Researcher: The target is a DNA-binding response regulator from Bacteroidota, possibly just one domain of it. Its site combines helices and loops, and the binder is a 70-residue helical miniprotein.

Target: MLRIALVEDNIYFRQGLEKIIAAMPEATLEASFRNAEAALADIGKINPDVFIVDINLGGLTGIEFIRQAKGILKTTEFLICTIHDDNPTIIDALKSGATGYLLKESTAEEMRAAITEIKGGGSPMSPYISRKVISLFNQSQPPAAGATDYRLSRREKEILDLLAQGLIYKEIAEKLFVAEGTIKKHFRNIYEKLQVQNKVEALNKYRGIR

Starting binder: SKKQDQEEFRYKVEILRMSMALNDRGDKEAVELFADAFDELDDADSADDKFNITKRYYYKFEKLYKRKMQ

The two are predicted to dock like this:
């Protein structure tokens, strides 16, 4: 039996969520709050598996509620349901510890699927939000540092060390348990980062910095 | 699998969350760890390999986060 709490200040959305949860045979509504302050006042009396949280609550925001509640409700998964789809709000929500992020135009079926996905260990998100999160993840690859730093990864340094020992591409691939084509891709990235055109130049620069 | 895909996405969300917090503090070790994760993911040949790499880096980030933020 999945225990669900929610906080939503709009009575129609709150009653809609209550109705969705009541229709789920595997779930029960543990608590329903109209504002974050009421939820925090009762936080010690509940232990929900999933807490559905609206960001705009008229007082403390849902993001601030999650920050405070997560320190108390340590096993609770927080699912945001909101109108906001901008990157700063998504970033703040993730930093607060929210597990999932749905837009309010989600259907009852999408909400039920999200509750099930959270139980299964996922991070349910509306498709548009999911795409933004993947974009943020991919943008987290570090930018190249200044010329003297070169930003060589641990794998790239490992490859260059093996090259410096006299191993050819095939031998490096075998030692690292990867395909030879993968090693060639790594050397292309290494040459770009070191601003060189071949392995001799790469080794000369690498020996100068390591 | 659909369950594996959902779990993999969850691990990426958690990695992103921890990386953002560590980057806000200027942590250079987190930057290197993220670069290593991308290198291994680029090397991966299968969905199972990508899942296992993502899962392993989640735990590496978790250990780093606990050490730096506590």
């Amino acid at each position: 039996m999945l225990r669900i709490a929610l906080v939503e200040d709009n009575i129609y959305f709150r009653q809609g969520l209550e109705k969705i949860i009541a229709a789920m045979p595997e779930a029960t509504l543990e608590a329903s709050f109209r504002n974050a302050e009421a939820a925090l006042a009762d936080i010690g009396k509940i232990n929900p598996d999933v807490f559905i949280v609206d960001i705009n609550l008229g007082g403390l925001t849902g993001i601030e509620f999650i920050r405070q509640a997560k320190g108390i409700l340590k096993t609770t998964e927080f699912l945001i349901c909101t109108i906001h789809d901008d990157n700063p709000t998504i970033i703040d929500a993730l930093k607060s510890g929210a597990t999932g992020y749905l837009l309010k135009e989600s259907t009852a079926e999408e909400m039920r699927a999200a509750i099930t996905e959270i139980k299964g260990g996922g991070s349910p998100m509306s498709p548009y939000i999911s795409r933004k999160v993947i974009s943020l993840f991919n943008q987290s690859q570090p930018p190249a540092a200044g010329a003297t730093d070169y930003r060589l990864s641990r794998r790239e340094k490992e490859i260059l060390d093996l090259l410096a020992q006299g191993l050819i591409y095939k031998e490096i691939a075998e030692k690292l348990f990867v395909a030879e084509g993968t090693i060639k891709k790594h050397f292309r990235n290494i040459y770009e980062k070191l601003q060189v055109q071949n392995k001799v130049e790469a080794l000369n620069k690498y020996r100068g910095i390591r | 699998s659909k369950k594996q895909d959902q779990e993999e996405f969850r691990y990426k969300v958690e990695i992103l969350r921890m990386s953002m917090a560590l980057n806000d503090r200027g942590d250079k070790e987190a930057v290197e760890l993220f670069a290593d994760a991308f290198d291994e993911l680029d090397d991966a040949d299968s969905a199972d390999d990508k899942f296992n790499i993502t899962k392993r880096y989640y735990y590496k980030f978790e250990k780093l986060y606990k050490r730096k933020m506590q």

How do they meet?

Modeller: Binder helix 1 lies across the target's Leu94, Met125 and a glycine-rich loop. Helices 1 and 2 both meet target Phe137. Residues I name above 70 are the target's, and the rest are the binder's. All structures and outcomes here are predictions, so experiments might show something different.

Researcher: What does phenylalanine 34 to isoleucine do?

Modeller: Phe34, in helix 2, rests against target Phe137 and Ser140. Predicted affinity decreases sharply. No reliable bound arrangement emerges, perhaps because the shorter, branched isoleucine cannot reach as far as the ring.

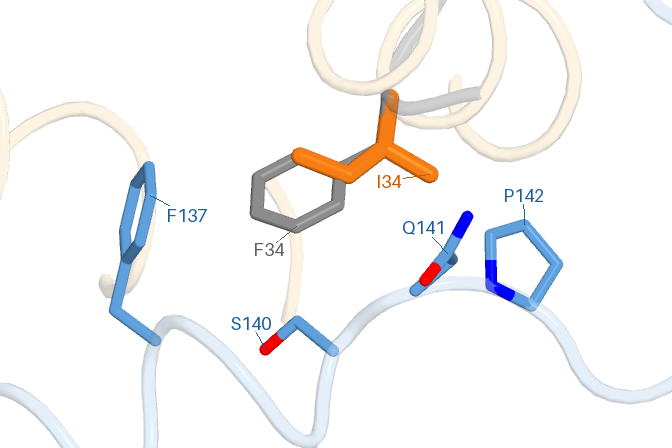
Phenylalanine 34 to isoleucine near target Phe137 and Ser140, with the old side chain gray, the new one orange and target residues blue. Each close-up shows one of several predicted models, with close polar atoms joined by dashes; the text follows the consensus of the predictions, so the two can differ.

Researcher: And phenylalanine 38 to proline?

Modeller: Phe38 touches target Phe137, Asn138 and Gln141. This variant is predicted to bind far more weakly, and its placement is uncertain. Proline lacks a backbone amide hydrogen and probably disrupts helix 2.

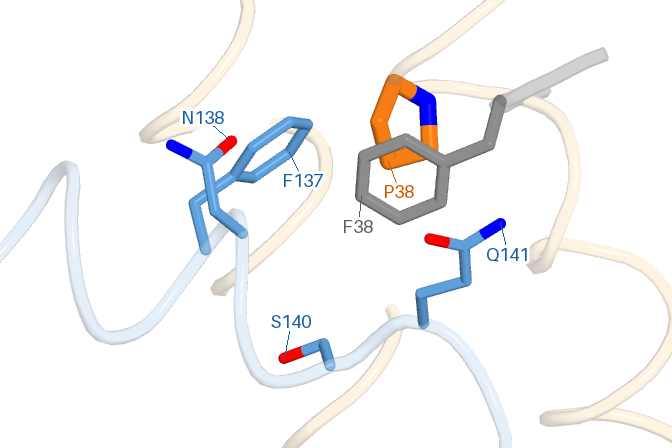
Phenylalanine 38 to proline, beside target Phe137, Asn138 and Gln141.

Researcher: What about arginine 17 to isoleucine, in helix 1?

Modeller: Arg17 hydrogen-bonds to the backbone of target Leu94 and Ala98, and lies against Leu94 and Gly97. Predicted binding is greatly reduced, with no dependable complex. Isoleucine's side chain cannot donate those bonds, which is the likely cause.

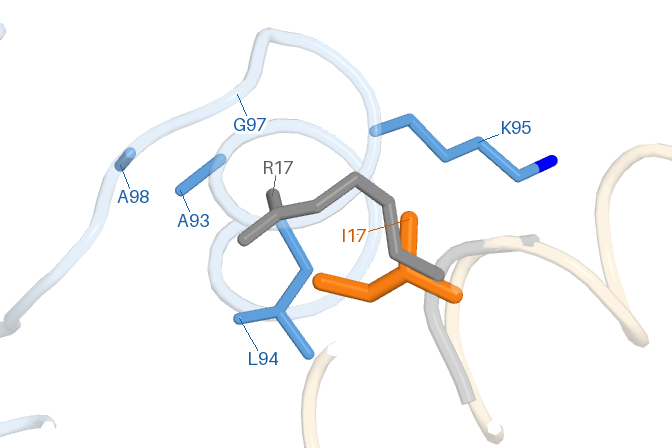
Arginine 17 to isoleucine, with target Leu94, Gly97 and Ala98.

Researcher: How does arginine 10 to glutamine fare?

Modeller: Arg10 forms a salt bridge with target Glu77, hydrogen-bonds to the Gly122 backbone, and touches Thr99 and Gly121 through Ser123. Predicted affinity decreases steeply. The new contacts are uncertain, but a shorter, neutral glutamine cannot supply the salt bridge.

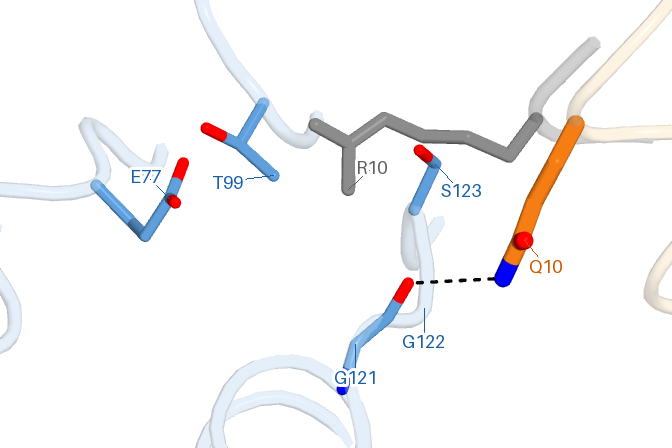
Arginine 10 to glutamine, with target Glu77, Thr99 and Gly122.

Researcher: And phenylalanine 38 to leucine?

Modeller: This replaces the ring beside target Phe137, Asn138 and Gln141. Predicted binding is improved, making this the best design so far. Leu38 keeps only the Phe137 contact, but binder Leu41 now reaches Phe137 too. A smaller, helix-friendly side chain may let helix 2 settle around that target ring.

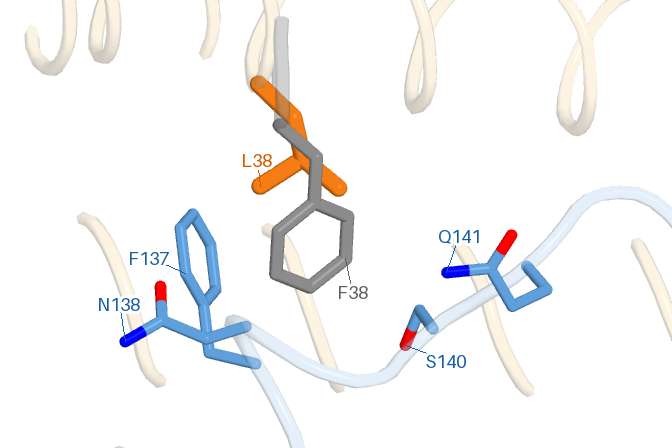
Phenylalanine 38 to leucine, beside target Phe137 and Asn138.

Researcher: With Leu38 carried forward, what does arginine 10 to lysine do?

Modeller: Arg10 links target Glu77 with the loop around Gly122. The variant is predicted to bind much more weakly and has no trustworthy placement. Since both lysine and glutamine fall short, the site probably needs arginine's reach and branched hydrogen-bonding group as well as its charge.

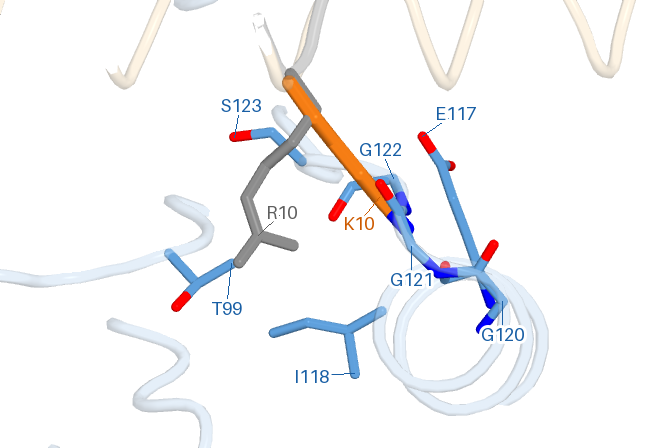
Arginine 10 to lysine, near target Thr99, Gly121, Gly122 and Ser123.

Researcher: What about valine 13 to leucine?

Modeller: Val13 sits against target Ser123 and Met125. There is a large decrease in predicted affinity. Leu13 touches Leu94 and Met125, while binder Arg10 loses its packing against Thr99, Gly121 and Gly122, though it gains a hydrogen bond to the Gly121 backbone. The extra bulk seems to disturb that neighbor's fit.

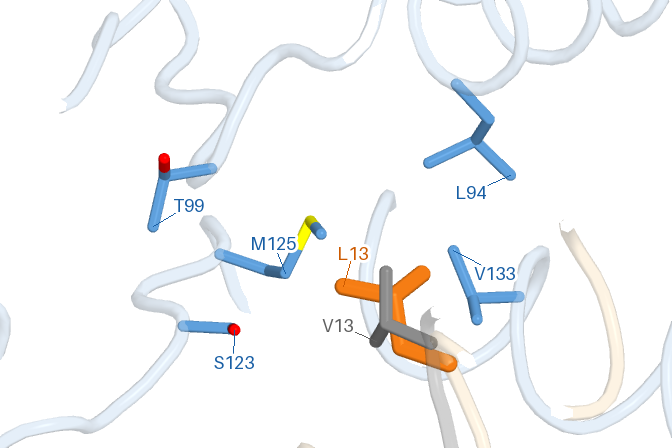
Valine 13 to leucine, among target Leu94, Ser123 and Met125.

Researcher: And leucine 16 to arginine?

Modeller: Leu16 contacts target Leu136 and Phe137. Predicted binding is severely reduced, leaving no clear docking arrangement. Burying a charge against this nonpolar patch is probably costly.

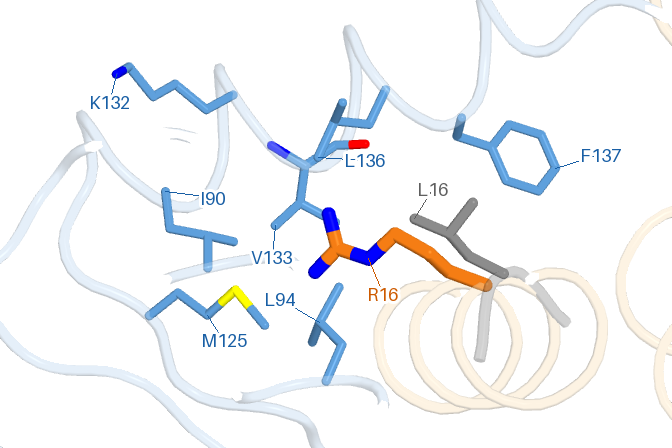
Leucine 16 to arginine, near target Val133, Leu136 and Phe137.

Researcher: What happens with alanine 35 to tyrosine?

Modeller: Ala35, in helix 2, only grazes target Ser153 and Lys193. Predicted affinity decreases greatly. There is no reliable complex to explain why, though the space may be too tight for a ring.

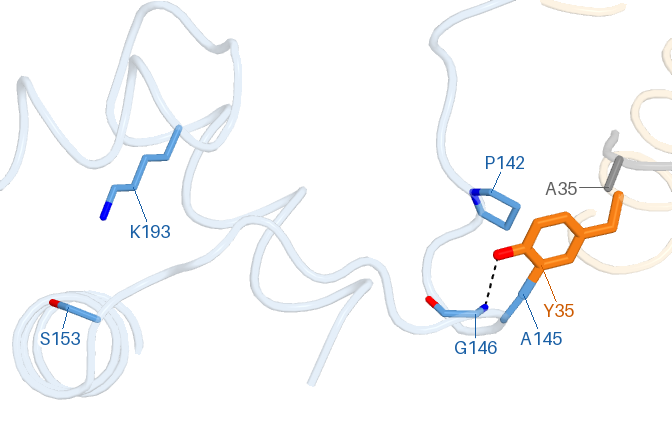
Alanine 35 to tyrosine, with target Pro142, Ser153 and Lys193.

Researcher: How about aspartate 24 to proline together with valine 31 to serine?

Modeller: Asp24 makes a salt bridge with target Lys95, and Val31 touches target Pro142. This variant is predicted to bind far more weakly, with its position unresolved. Proline removes the charge and may distort helix 1, while serine offers less nonpolar surface. Either could be responsible.

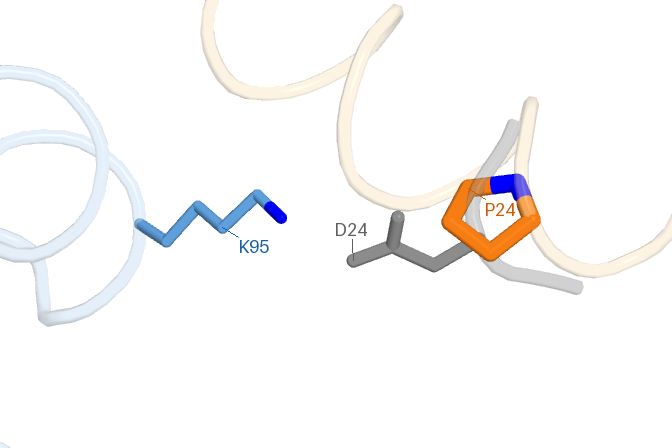
Aspartate 24 to proline, beside target Lys95.

Researcher: And leucine 38 to tyrosine?

Modeller: Leu38 leans on target Phe137. Predicted binding is reduced, so leucine stays. Tyr38 touches Asn138 instead, and binder Phe34 gains Gln141, but Met20 loses target Ile91 and Asp39 loses target Arg155. As with phenylalanine, a ring here may fit less well than leucine.

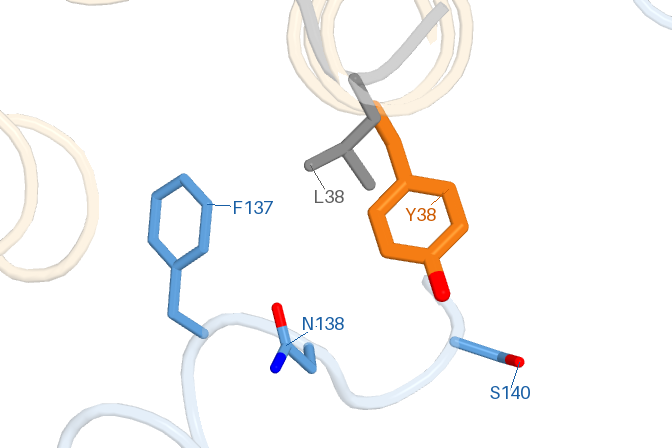
Leucine 38 to tyrosine, with target Phe137, Asn138 and Ser140.

Researcher: What of leucine 16 to phenylalanine plus aspartate 43 to isoleucine?

Modeller: Leu16 meets target Leu136 and Phe137. Asp43, in helix 2, pairs with the charge of target Arg155, hydrogen-bonds to His186 and touches Val178. Predicted affinity decreases sharply, and no convincing complex forms. Crowding at 16 and a lost salt bridge at 43 are both plausible, but cannot be separated.

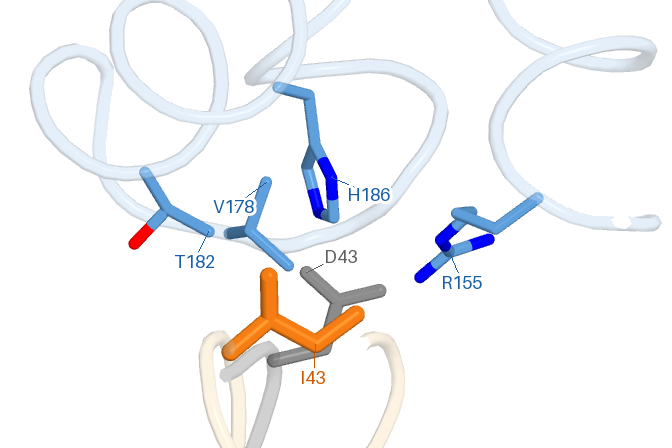
Aspartate 43 to isoleucine, near target Arg155, Val178 and His186.

Researcher: And arginine 17 to histidine with lysine 28 to glutamate?

Modeller: Arg17 bonds to the target backbone at Leu94 and Ala98, while Lys28 lies against the like-charged target Arg151. Predicted binding is greatly reduced, and the contacts are uncertain. Glutamate should ease that repulsion, so I suspect histidine's short reach, consistent with isoleucine at 17. This variant isolates neither replacement, though.

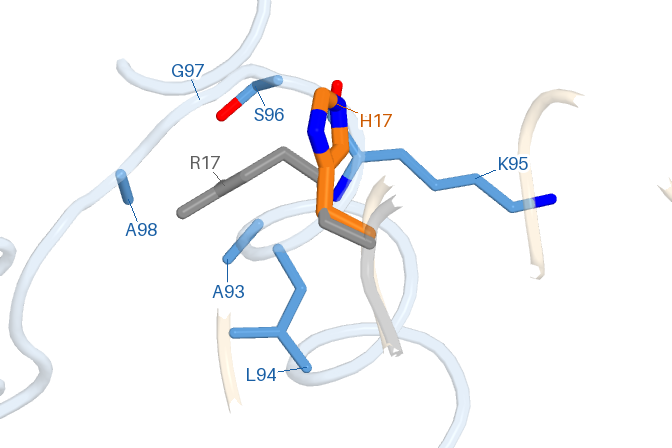
Arginine 17 to histidine, with target Leu94, Gly97 and Ala98.

Researcher: What does lysine 68 to arginine do?

Modeller: Lys68, in helix 3, has no lasting contact with the target. Predicted binding is essentially unchanged, and the replacement is not kept. Arg68 makes no lasting contact either, which probably explains it.

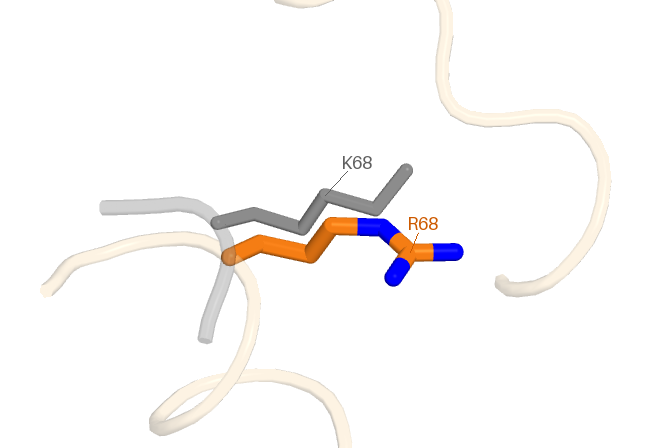
Lysine 68 to arginine, with no target residue near enough to draw.

Researcher: And alanine 21 to leucine?

Modeller: Ala21, in helix 1, does not consistently reach the target. Predicted affinity increases, and Leu21 joins Leu38 in the best design so far. It rests against target Lys95, plausibly covering the nonpolar stem of that side chain. Elsewhere, Leu38 gains target Asn138, and Asp43 loses its hydrogen bond to target His186.

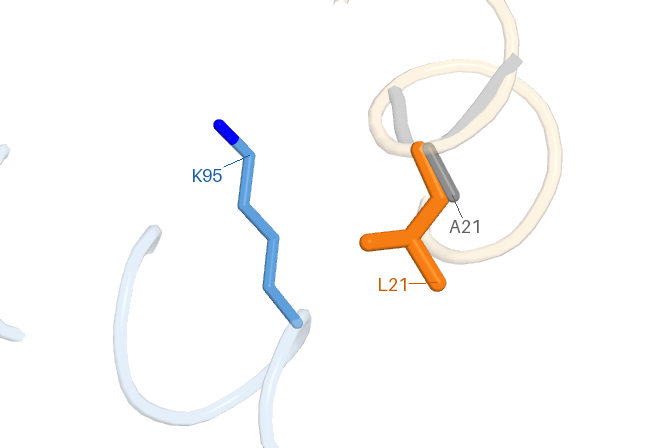
Alanine 21 to leucine, beside target Lys95.

Researcher: How does glutamine 6 to arginine compare?

Modeller: Gln6 touches target Glu117. Predicted affinity stays about the same, so glutamine remains. Arg6 also touches Glu117, but the opposite charges yield no salt bridge.

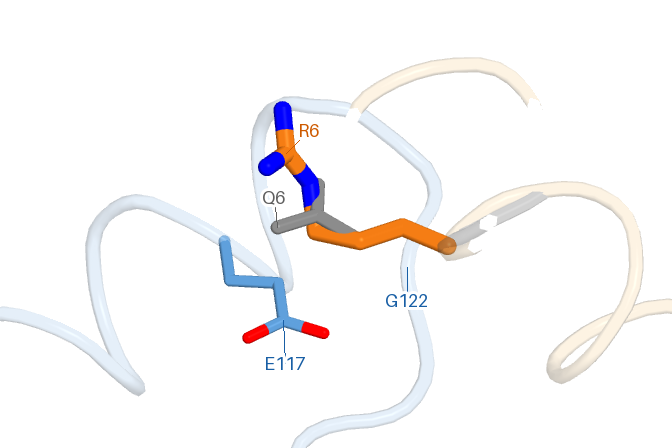
Glutamine 6 to arginine, with target Glu117 and Gly122.

Researcher: What about leucine 16 to valine and leucine 21 to tyrosine?

Modeller: Leu16 lies on target Leu136 and Phe137, and Leu21 on target Lys95. The variant is predicted to bind much more weakly. Val16 keeps both partners, Tyr21 has no stable contact, and binder Arg10 loses target Thr99. Losing the Lys95 contact may matter, as may valine's smaller size and lower helix preference.

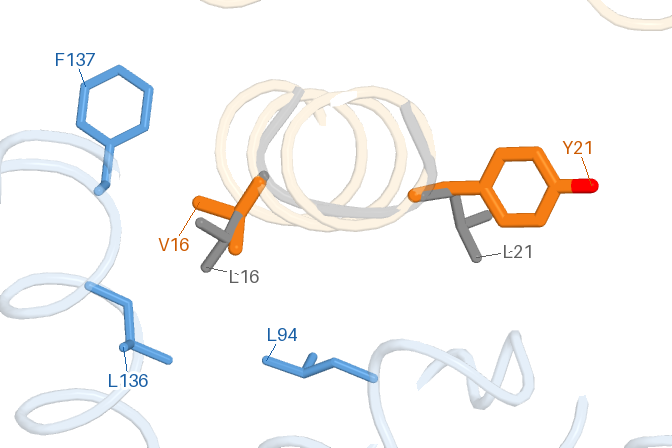
Leucine 16 to valine and leucine 21 to tyrosine, with target Leu94, Leu136 and Phe137.

Researcher: And glutamate 7 to leucine with phenylalanine 34 to lysine?

Modeller: Glu7 just brushes target Gly120 and Gly121, and Phe34 at this stage contacts target Phe137. Predicted binding is improved, and both replacements are kept. Leu7 settles against Gly121. Lys34 still touches Phe137 and adds hydrogen bonds to the backbone of Phe137 and Gln139, while Arg10 loses Thr99. Unlike isoleucine, lysine may be long enough both to pack and to reach the backbone, but neither replacement can be credited alone.

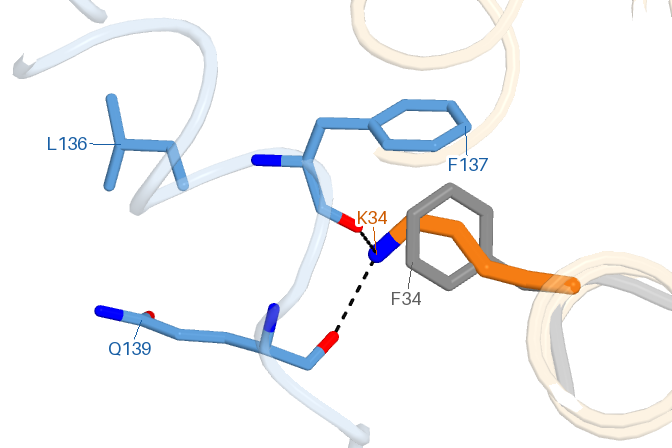
Phenylalanine 34 to lysine, near target Leu136, Phe137 and Gln139.

Researcher: Which design is best overall?

Modeller: The one with Leu7, Leu21, Lys34 and Leu38. It is predicted to bind far more tightly than the start, with a confidently modelled interface.

Its sequence: SKKQDQLEFRYKVEILRMSMLLNDRGDKEAVELKADALDELDDADSADDKFNITKRYYYKFEKLYKRKMQ

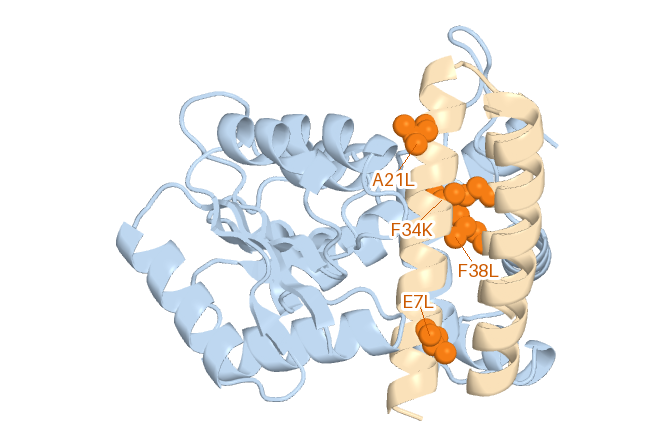
The whole final complex, with the target pale blue, the binder pale orange and side chains that differ from the start as orange spheres.

Researcher: So what does this target want from a binder?

Modeller: On helix 1, the predictions favor arginine at 10, for target Glu77 and the Gly122 backbone, and at 17, for the Leu94 and Ala98 backbone. Around them they favor nonpolar side chains of fitting size: valine at 13, leucine at 16, and leucine at 21 against target Lys95. Binder Phe9 and Met20 also cover nonpolar surface, though no variant tests them.

On helix 2, they favor leucine at 38 against target Phe137, and lysine at 34 when paired with helix 1's Leu7. Asp24 and Asp43 keep salt bridges to target Lys95 and Arg155, although their separate worth is unknown. The predictions argue against proline in these helices, shorter substitutes for the two arginines, charge at 16, isoleucine at 34, and added bulk at 13, 35 or 38.